Nanobody substitutions at the surface of a PUA domain-containing protein

The target is a PUA domain-containing protein from Thermoprotei, possibly a single domain of it. The site combines aromatic and aliphatic side chains on strands and helices with loops rich in proline and acidic residues.

Target sequence: MVQRPSPKTLARLRAIADYQFFPGAGEVLVPDNARVLVSRNTGRVRAVVGDMGILASIRASDYRYILRYPGARLLHASTEPPLLRVFVANEVADEIRRGGNLFARHVLYIDEDLRPWDEVLIVDEDDRLCGVGRLLLSPSEILYFTRGVAVLTRDSEWSGGGVEG

Starting nanobody sequence: EVQLVESGGGLVQPGGSLTLSCAASGFTFSSSSMAWYRQAPGKKRELVAAISSRGNTFYMDSVKGRFTISRDNAKNSVYLQMNSLRAEDTAVYYCARIASRRHPKASWGQGTLVTVSS

Predicted starting complex, target first:
């Protein structure tokens, strides 16, 4: 059920975000007015819900955040490039906006601190947010080998995952 | 202590050129990614160009083809060659050690003013 988190739950959720993304991410991704979706069977938090919809879900196996586009927008707005970002060629940016996966050969630059399985922000050459997904290859694998799928796109600007749809 | 000292700014006419320099200390320069940012009056600070520790470069679309970032690890220095300058390039330019997961804010220098005016 959707409910207000207790103060202890709120602090825990923010600490997870701080650890997963960067110090301070918790207040961005889990704002004071956030609500949580709680599993009736387990009592565990499944998602963080904001004014614009689901900001992120929480993976049951490791309790890590899985970003939705509204949550990605908050993190994008609160950070300076290139933090968390994968930059794509403008020629393929609209394919990402439609929900397509990102291939390594189309990556122009990437935050070098990113690791496989991180949640990443896909941006065009003007740092406009295109989508969000899971990184599959390390920055060096992407930039030097240029082969394969770099990001599995989960949600995007023009997909049905947004809060306005 | 991270210290970044920019130099080379000044007044230049449209179409002119300038080279900005940045001397870095207080961190392991050769393993750090570096960038130039700029901020015009009343605008948000924006990335201009970045160079990784391995020498990979990236340019924002507005400066691609006109600006060149480079680094000299022996001198702990990063440079920005600016050609074909336009009035919209007028800004304070900052050298930075790029933000990272552990340091989500970049480390900045004091800035050097570039004014492009006839």
């Amino acid at each position: 059920m959707v409910q207000r988190p207790s103060p202890k739950t709120l602090a825990r959720l923010r600490a997870i975000a701080d650890y997963q993304f960067f110090p301070g991410a918790g207040e961005v991704l889990v704002p004071d007015n956030a609500r949580v979706l709680v599993s009736r069977n387990t009592g565990r938090v499944r998602a963080v819900v904001g004014d614009m919809g689901i900001l992120a879900s929480i993976r049951a196996s490791d309790y890590r955040y899985i970003l939705r586009y509204p949550g990605a927008r908050l993190l994008h707005a609160s950070t300076e490039p290139p933090l968390l970002r994968v930059f794509v060629a403008n020629e393929v940016a609209d394919e990402i906006r439609r929900g397509g996966n990102l291939f390594a050969r189309h990556v122009l630059y990437i935050d070098e601190d990113l690791r496989p399985w991180d949640e990443v922000l896909i941006v065009d050459e003007d740092d406009r947010l295109c989508g969000v997904g899971r990184l599959l290859l390390s920055p060096s694998e992407i930039l030097y080998f240029t082969r394969g799928v770099a990001v599995l796109t989960r949600d995007s600007e023009w997909s049905g995952g947004g809060v306005e749809g | 202590e991270v210290q970044l000292v920019e130099s080379g700014g000044g007044l230049v006419q449209p179409g002119g050129s300038l080279t900005l320099s940045c001397a870095a200390s207080g961190f392991t320069f050769s393993s750090s990614s570096m960038a130039w940012y700029r901020q015009a009056p009343g605008k948000k600070r924006e990335l201009v160009a970045a160079i990784s520790s391995r020498g990979n470069t990236f340019y924002m679309d507005s400066v691609k083809g006109r600006f060149t970032i480079s680094r000299d690890n022996a001198k702990n220095s990063v440079y920005l060659q600016m050609n074909s300058l336009r009035a919209e390039d007028t800004a304070v330019y900052y050298c930075a050690r790029i933000a990272s997961r552990r340091h989500p804010k970049a480390s900045w220098g004091q800035g050097t003013l570039v004014t492009v005016s006839s």

All structures and binding outcomes described here come from computation, and none has been measured. Numbering is sequential along each chain rather than by an antibody scheme. Every substitution is in the nanobody, and each mutant is made from, and compared with, the best design so far.

At the start, nanobody Phe58 in CDR2 rests on a hydrophobic patch formed by target Phe87, Leu108 and Tyr109. Nanobody Ser33 and Ser52 hydrogen-bond to target Glu112, while CDR3 and several framework residues meet the target's loops.

Combining Ser33 to Asp, Ala50 to Lys and Phe58 to Ser is predicted to be very harmful, and no reliable pose emerges. Plausible causes include an acid facing target Glu112, a long charged chain crowding target Tyr109 and lost cover for the hydrophobic patch, but their effects cannot be separated.

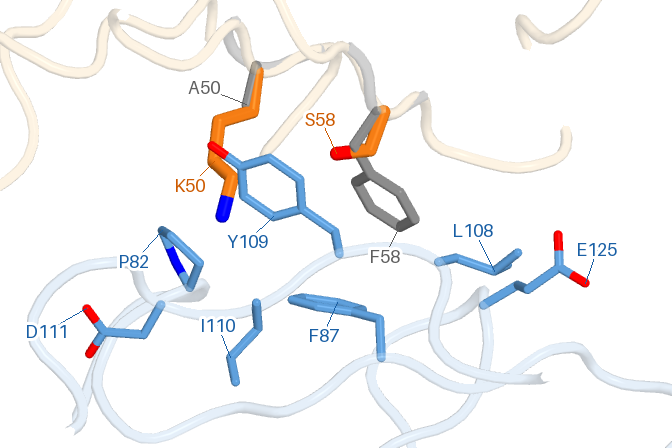
Phe58 to Ser and Ala50 to Lys, overlaid on the earlier pose near target Phe87, Leu108 and Tyr109, with old side chains gray, new ones orange and target residues blue. Each close-up shows one of several predicted models, with close polar atoms joined by dashes; the discussion ignores those that don't recur across predictions.

Phe58 to Ile is expected to help and is carried forward. Isoleucine covers the same hydrophobic patch, while nanobody Asn56 replaces Ala50 in packing against target Tyr109. The branched chain may let CDR2 settle differently.

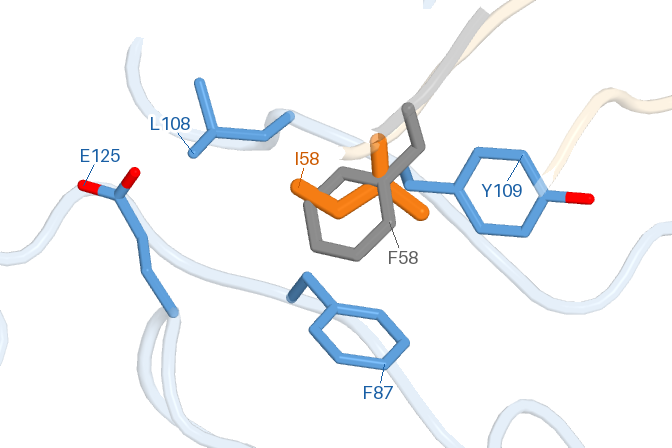
Phe58 to Ile beside target Phe87, Leu108 and Tyr109.

Ser52 to Leu is expected to hurt badly. Serine fits against target Tyr109 and hydrogen-bonds to target Glu112, whereas the mutant cannot be placed with confidence. Leucine lacks the hydroxyl and is probably too bulky here.

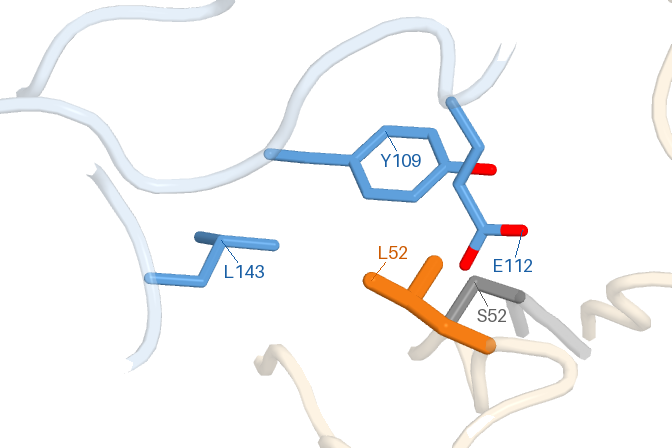
Ser52 to Leu near target Tyr109, Glu112 and Leu143.

Together, Ser33 to Gly, Ser52 to Thr and Ile98 to Phe are predicted to be very harmful. The pose is uncertain. Glycine removes a hydroxyl that bonded to target Glu112, threonine may crowd the same spot, and phenylalanine may be too large beside target Pro82.

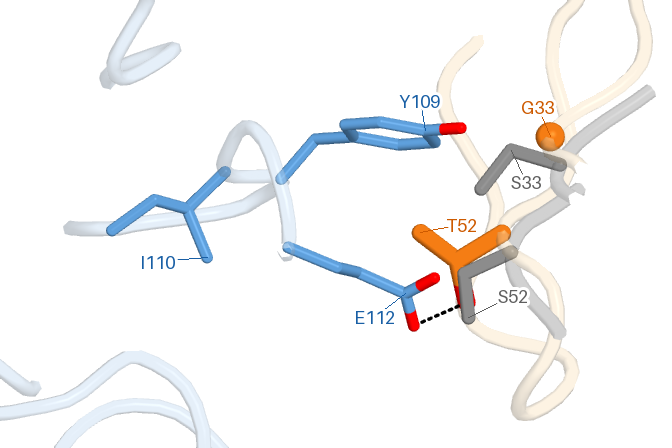
Ser52 to Thr and Ser33 to Gly near target Tyr109 and Glu112.

The CDR2 substitution Asn56 to Glu is expected to hurt greatly. The hydrogen bond to target Tyr144 survives, but packing against target Tyr109 and Leu143 is lost. The new carboxylate also lies close to target Glu112, suggesting repulsion.

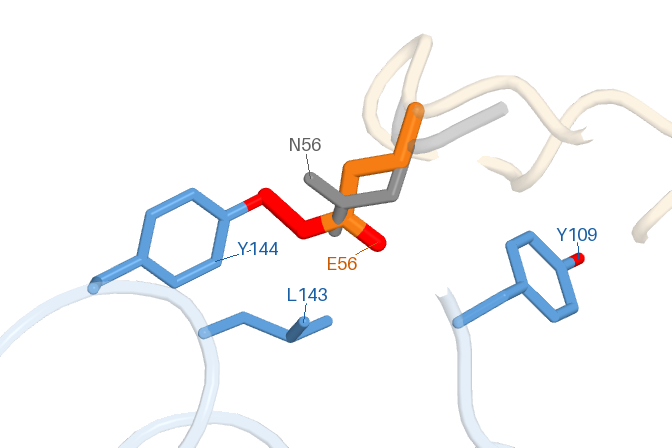
Asn56 to Glu beside target Tyr109, Leu143 and Tyr144.

A mutant with Asn56 to Trp, Arg101 to Met and Pro104 to Trp is predicted to be very harmful and has no dependable pose. The arginine hydrogen-bonds to the backbone of target Gln20 and Phe21 and forms a salt bridge with target Asp118. Methionine cannot replace these interactions, although either bulky tryptophan could also be responsible.

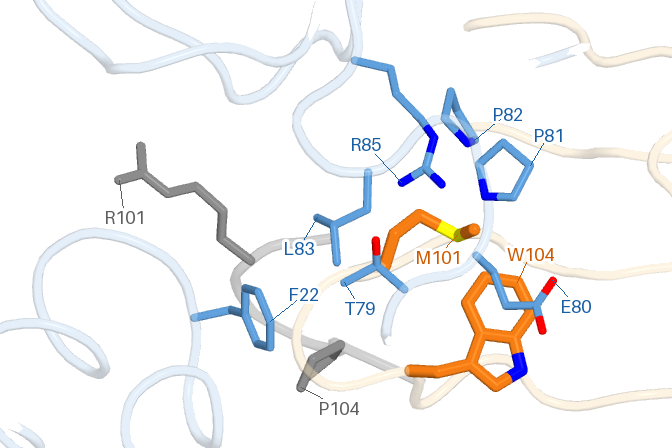
Arg101 to Met and Pro104 to Trp, overlaid on the earlier pose, with target Phe22, Pro82 and Leu83.

Pro104 to Leu, in CDR3, is expected to hurt severely. Proline lies against target Phe22 and Pro23, and the mutant's placement is unresolved. Since leucine is also hydrophobic, the compact ring or its restraint on the loop probably matters.

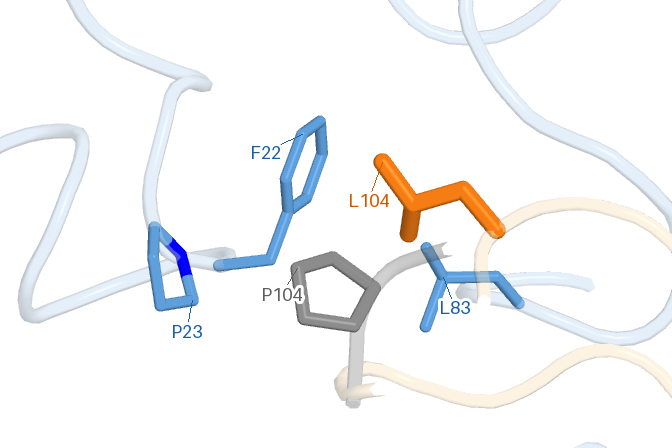
Pro104 to Leu near target Phe22, Pro23 and Leu83.

Ser100 to Thr is predicted to be helpful and joins the best design so far. This CDR3 serine only grazes target Leu83 and Asp113, whereas threonine packs against the aspartate. Its extra methyl group may fill a small gap.

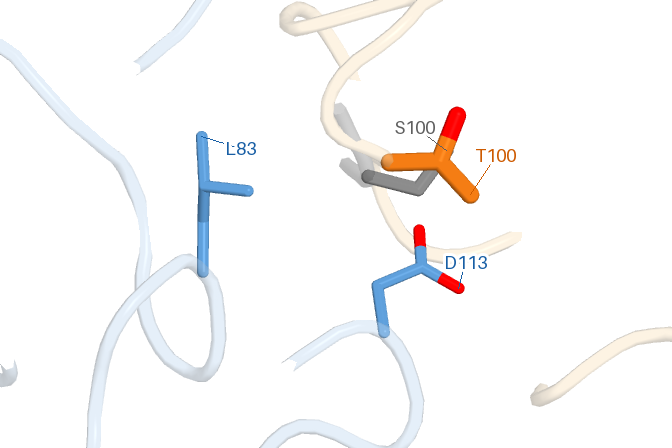
Ser100 to Thr beside target Leu83 and Asp113.

Arg54 to Glu, Thr57 to Pro and Thr100 to Ser are together expected to hurt badly. Position 54 loses a hydrogen bond to target Ser140 and packing against target Tyr144, and position 100 returns to a glancing contact. The nanobody shifts, giving up some packing at target Pro81, Phe87 and Tyr109. Proline may distort CDR2, but its role is not isolated.

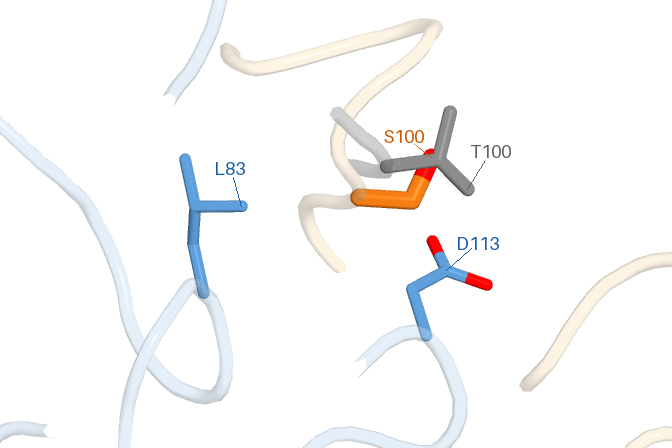
Thr100 to Ser beside target Leu83 and Asp113.

Ile98 to Ala is predicted to be harmless, with no clear gain, and is set aside. Alanine still reaches target Pro82, so a large side chain seems unnecessary. The nanobody backbone gains hydrogen bonds to target Glu80, Tyr109 and Asp126, perhaps offsetting contacts lost at target Phe87, Asp113 and Glu125.

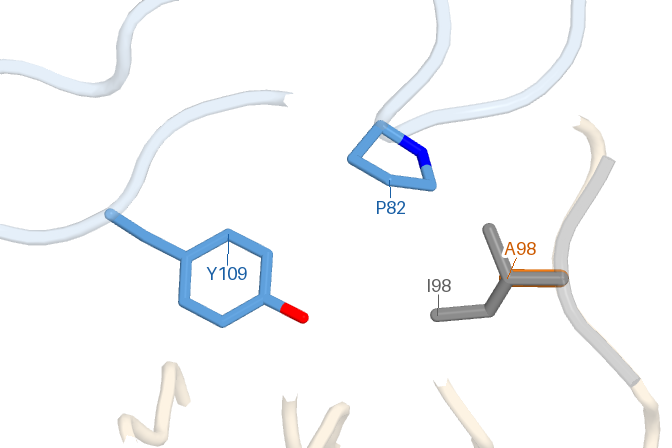
Ile98 to Ala with target Pro82 and Tyr109.

Shortening Ile58 to Val is predicted to be very harmful, leaving no trustworthy pose. Although only one carbon smaller, valine may be too short to span target Phe87, Leu108 and Tyr109 as isoleucine and phenylalanine do.

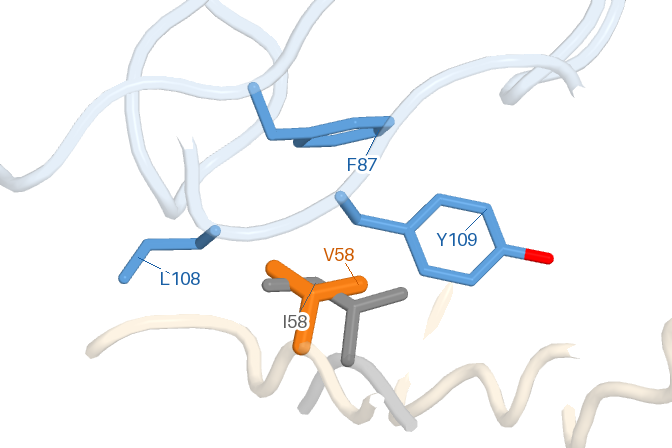
Ile58 to Val beside target Phe87, Leu108 and Tyr109.

Arg54 to Asn is expected to make little difference and is not kept. Asparagine gives up the hydrogen bond to target Ser140 and only brushes target Glu112 and Tyr144, suggesting that the arginine's contacts are dispensable.

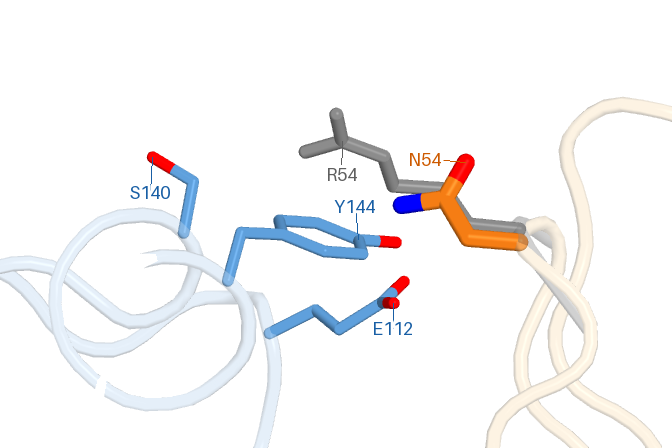
Arg54 to Asn near target Glu112, Ser140 and Tyr144.

The combination of Thr57 to Val, Thr100 to Lys and Lys105 to Tyr is expected to help, and all three are carried forward. Valine remains at the fringe of target Leu108 and Tyr109, lysine packs against target Asp113 as threonine did, and position 105 still has no lasting contact. These contacts do not explain the gain.

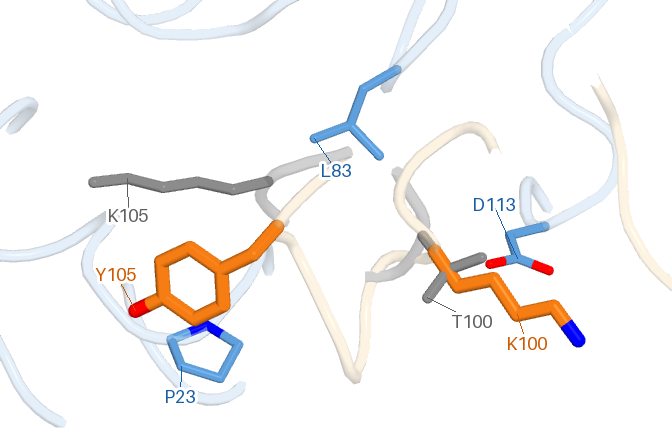
Thr100 to Lys and Lys105 to Tyr with target Pro23, Leu83 and Asp113.

Returning Ile58 to Phe is predicted to be harmful. The ring covers the same patch and nanobody Ala50 regains target Tyr109. However, nanobody Met60 loses target Phe87, and nanobody Arg101 loses its bond to target Gln20, so the cost may arise elsewhere in the interface.

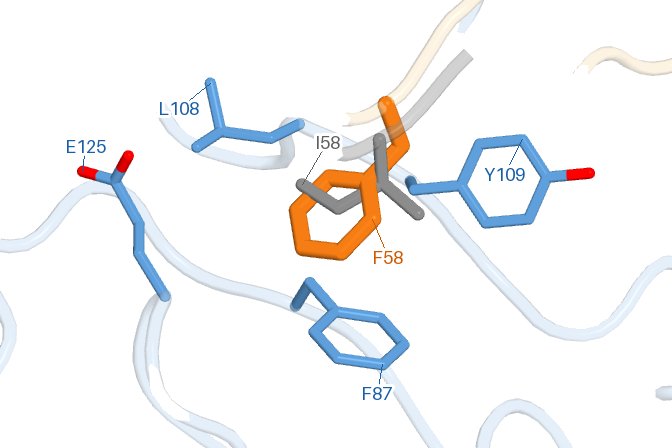
Ile58 to Phe beside target Phe87, Leu108, Tyr109 and Glu125.

Arg54 to Leu, Val57 to Thr and Ile58 to Phe are jointly expected to hurt. Leucine stays against target Tyr144 but cannot hydrogen-bond to target Ser140, and threonine makes no stable contact. The losses at target Phe87 and Gln20 seen with phenylalanine alone recur, so that substitution may account for much of the result.

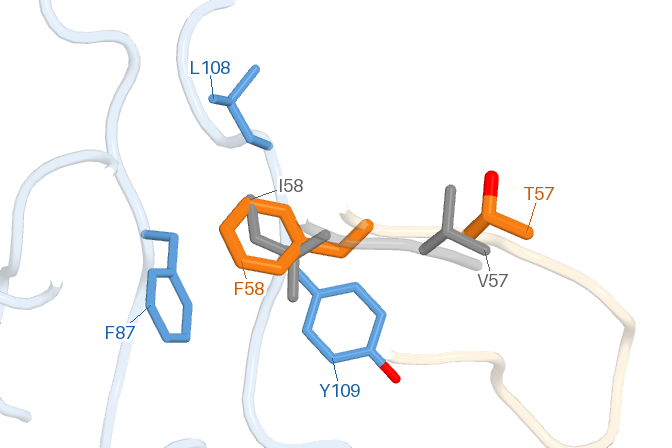
Ile58 to Phe and Val57 to Thr near target Phe87, Leu108 and Tyr109.

Lys100 to Thr is predicted to be harmless but no improvement, so lysine stays. Both residues pack against target Asp113, suggesting that a positive charge is not required. Nanobody Arg101 loses its bonds to the backbone of target Gln20 and Phe21 at no evident cost, which weakens the Gln20 bond as an explanation for the two preceding results.

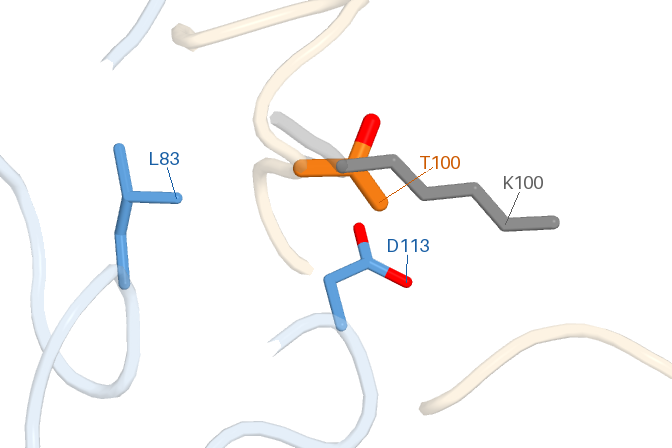
Lys100 to Thr beside target Leu83 and Asp113.

Made together, Ile58 to Phe, Ile98 to Ala and Lys100 to Thr are predicted to be helpful and are kept. Phenylalanine now reaches target Glu125 as well as the patch. Threonine hydrogen-bonds to target Asp113 and also packs against target Asp111, while nanobody Ala99 gains a backbone-to-backbone bond with target Leu83. None of these substitutions helped when tried singly, so they appear to cooperate, perhaps because the smaller alanine lets CDR3 settle in a way that accommodates the ring.

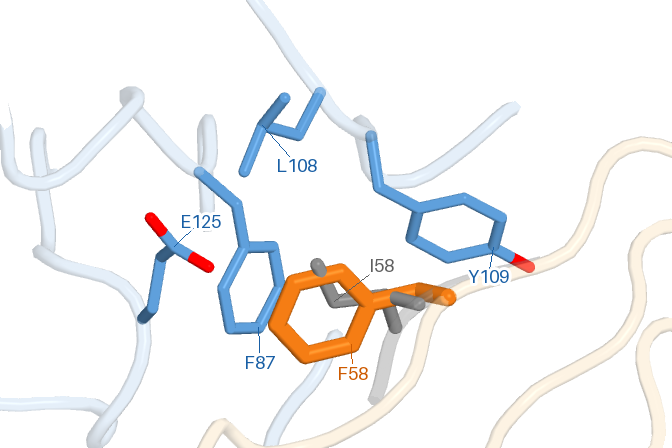
Ile58 to Phe with target Phe87, Leu108, Tyr109 and Glu125.

This mutant is the best design overall, with a confidently modelled interface and a large predicted improvement over the start. Its net substitutions are Thr57 to Val, Ile98 to Ala, Ser100 to Thr and Lys105 to Tyr. In this model, nanobody Tyr105 hydrogen-bonds to the backbone of target Pro23, and nanobody Arg102 forms a salt bridge with target Asp113.

Final nanobody sequence: EVQLVESGGGLVQPGGSLTLSCAASGFTFSSSSMAWYRQAPGKKRELVAAISSRGNVFYMDSVKGRFTISRDNAKNSVYLQMNSLRAEDTAVYYCARAATRRHPYASWGQGTLVTVSS

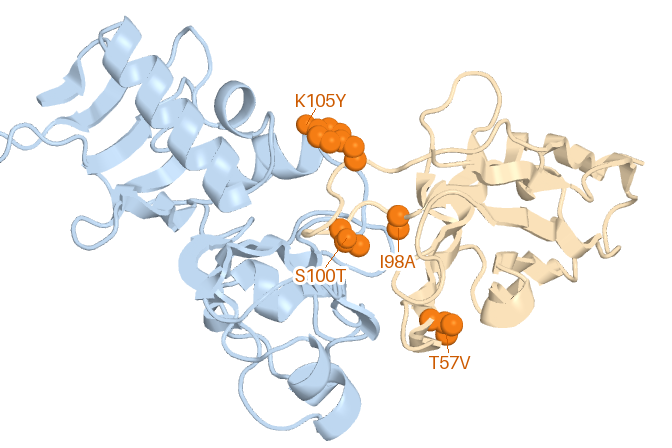
The whole final complex, with the target pale blue, the nanobody pale orange and side chains that differ from the start as orange spheres.

Against this target, the predictions favor a sizeable hydrophobic residue at nanobody position 58 to cover target Phe87, Leu108 and Tyr109. Isoleucine is preferred alongside nanobody Ile98, while phenylalanine does well with Ala98 and Thr100. Small polar residues suit the area around target Glu112 and Tyr144, namely nanobody Ser52, Asn56 and probably Ser33, which was never changed alone. In CDR3, the predictions favor Pro104 against target Phe22 and threonine or lysine at position 100 against target Asp113. Nanobody Arg101, Val57 and Tyr105 belong to the best design, although their individual contributions are unresolved, and position 54 tolerates asparagine. The predictions disfavor a shortened side chain at nanobody position 58, hydrophobic bulk at 52, an acid at 56 and a larger residue in place of the proline at 104.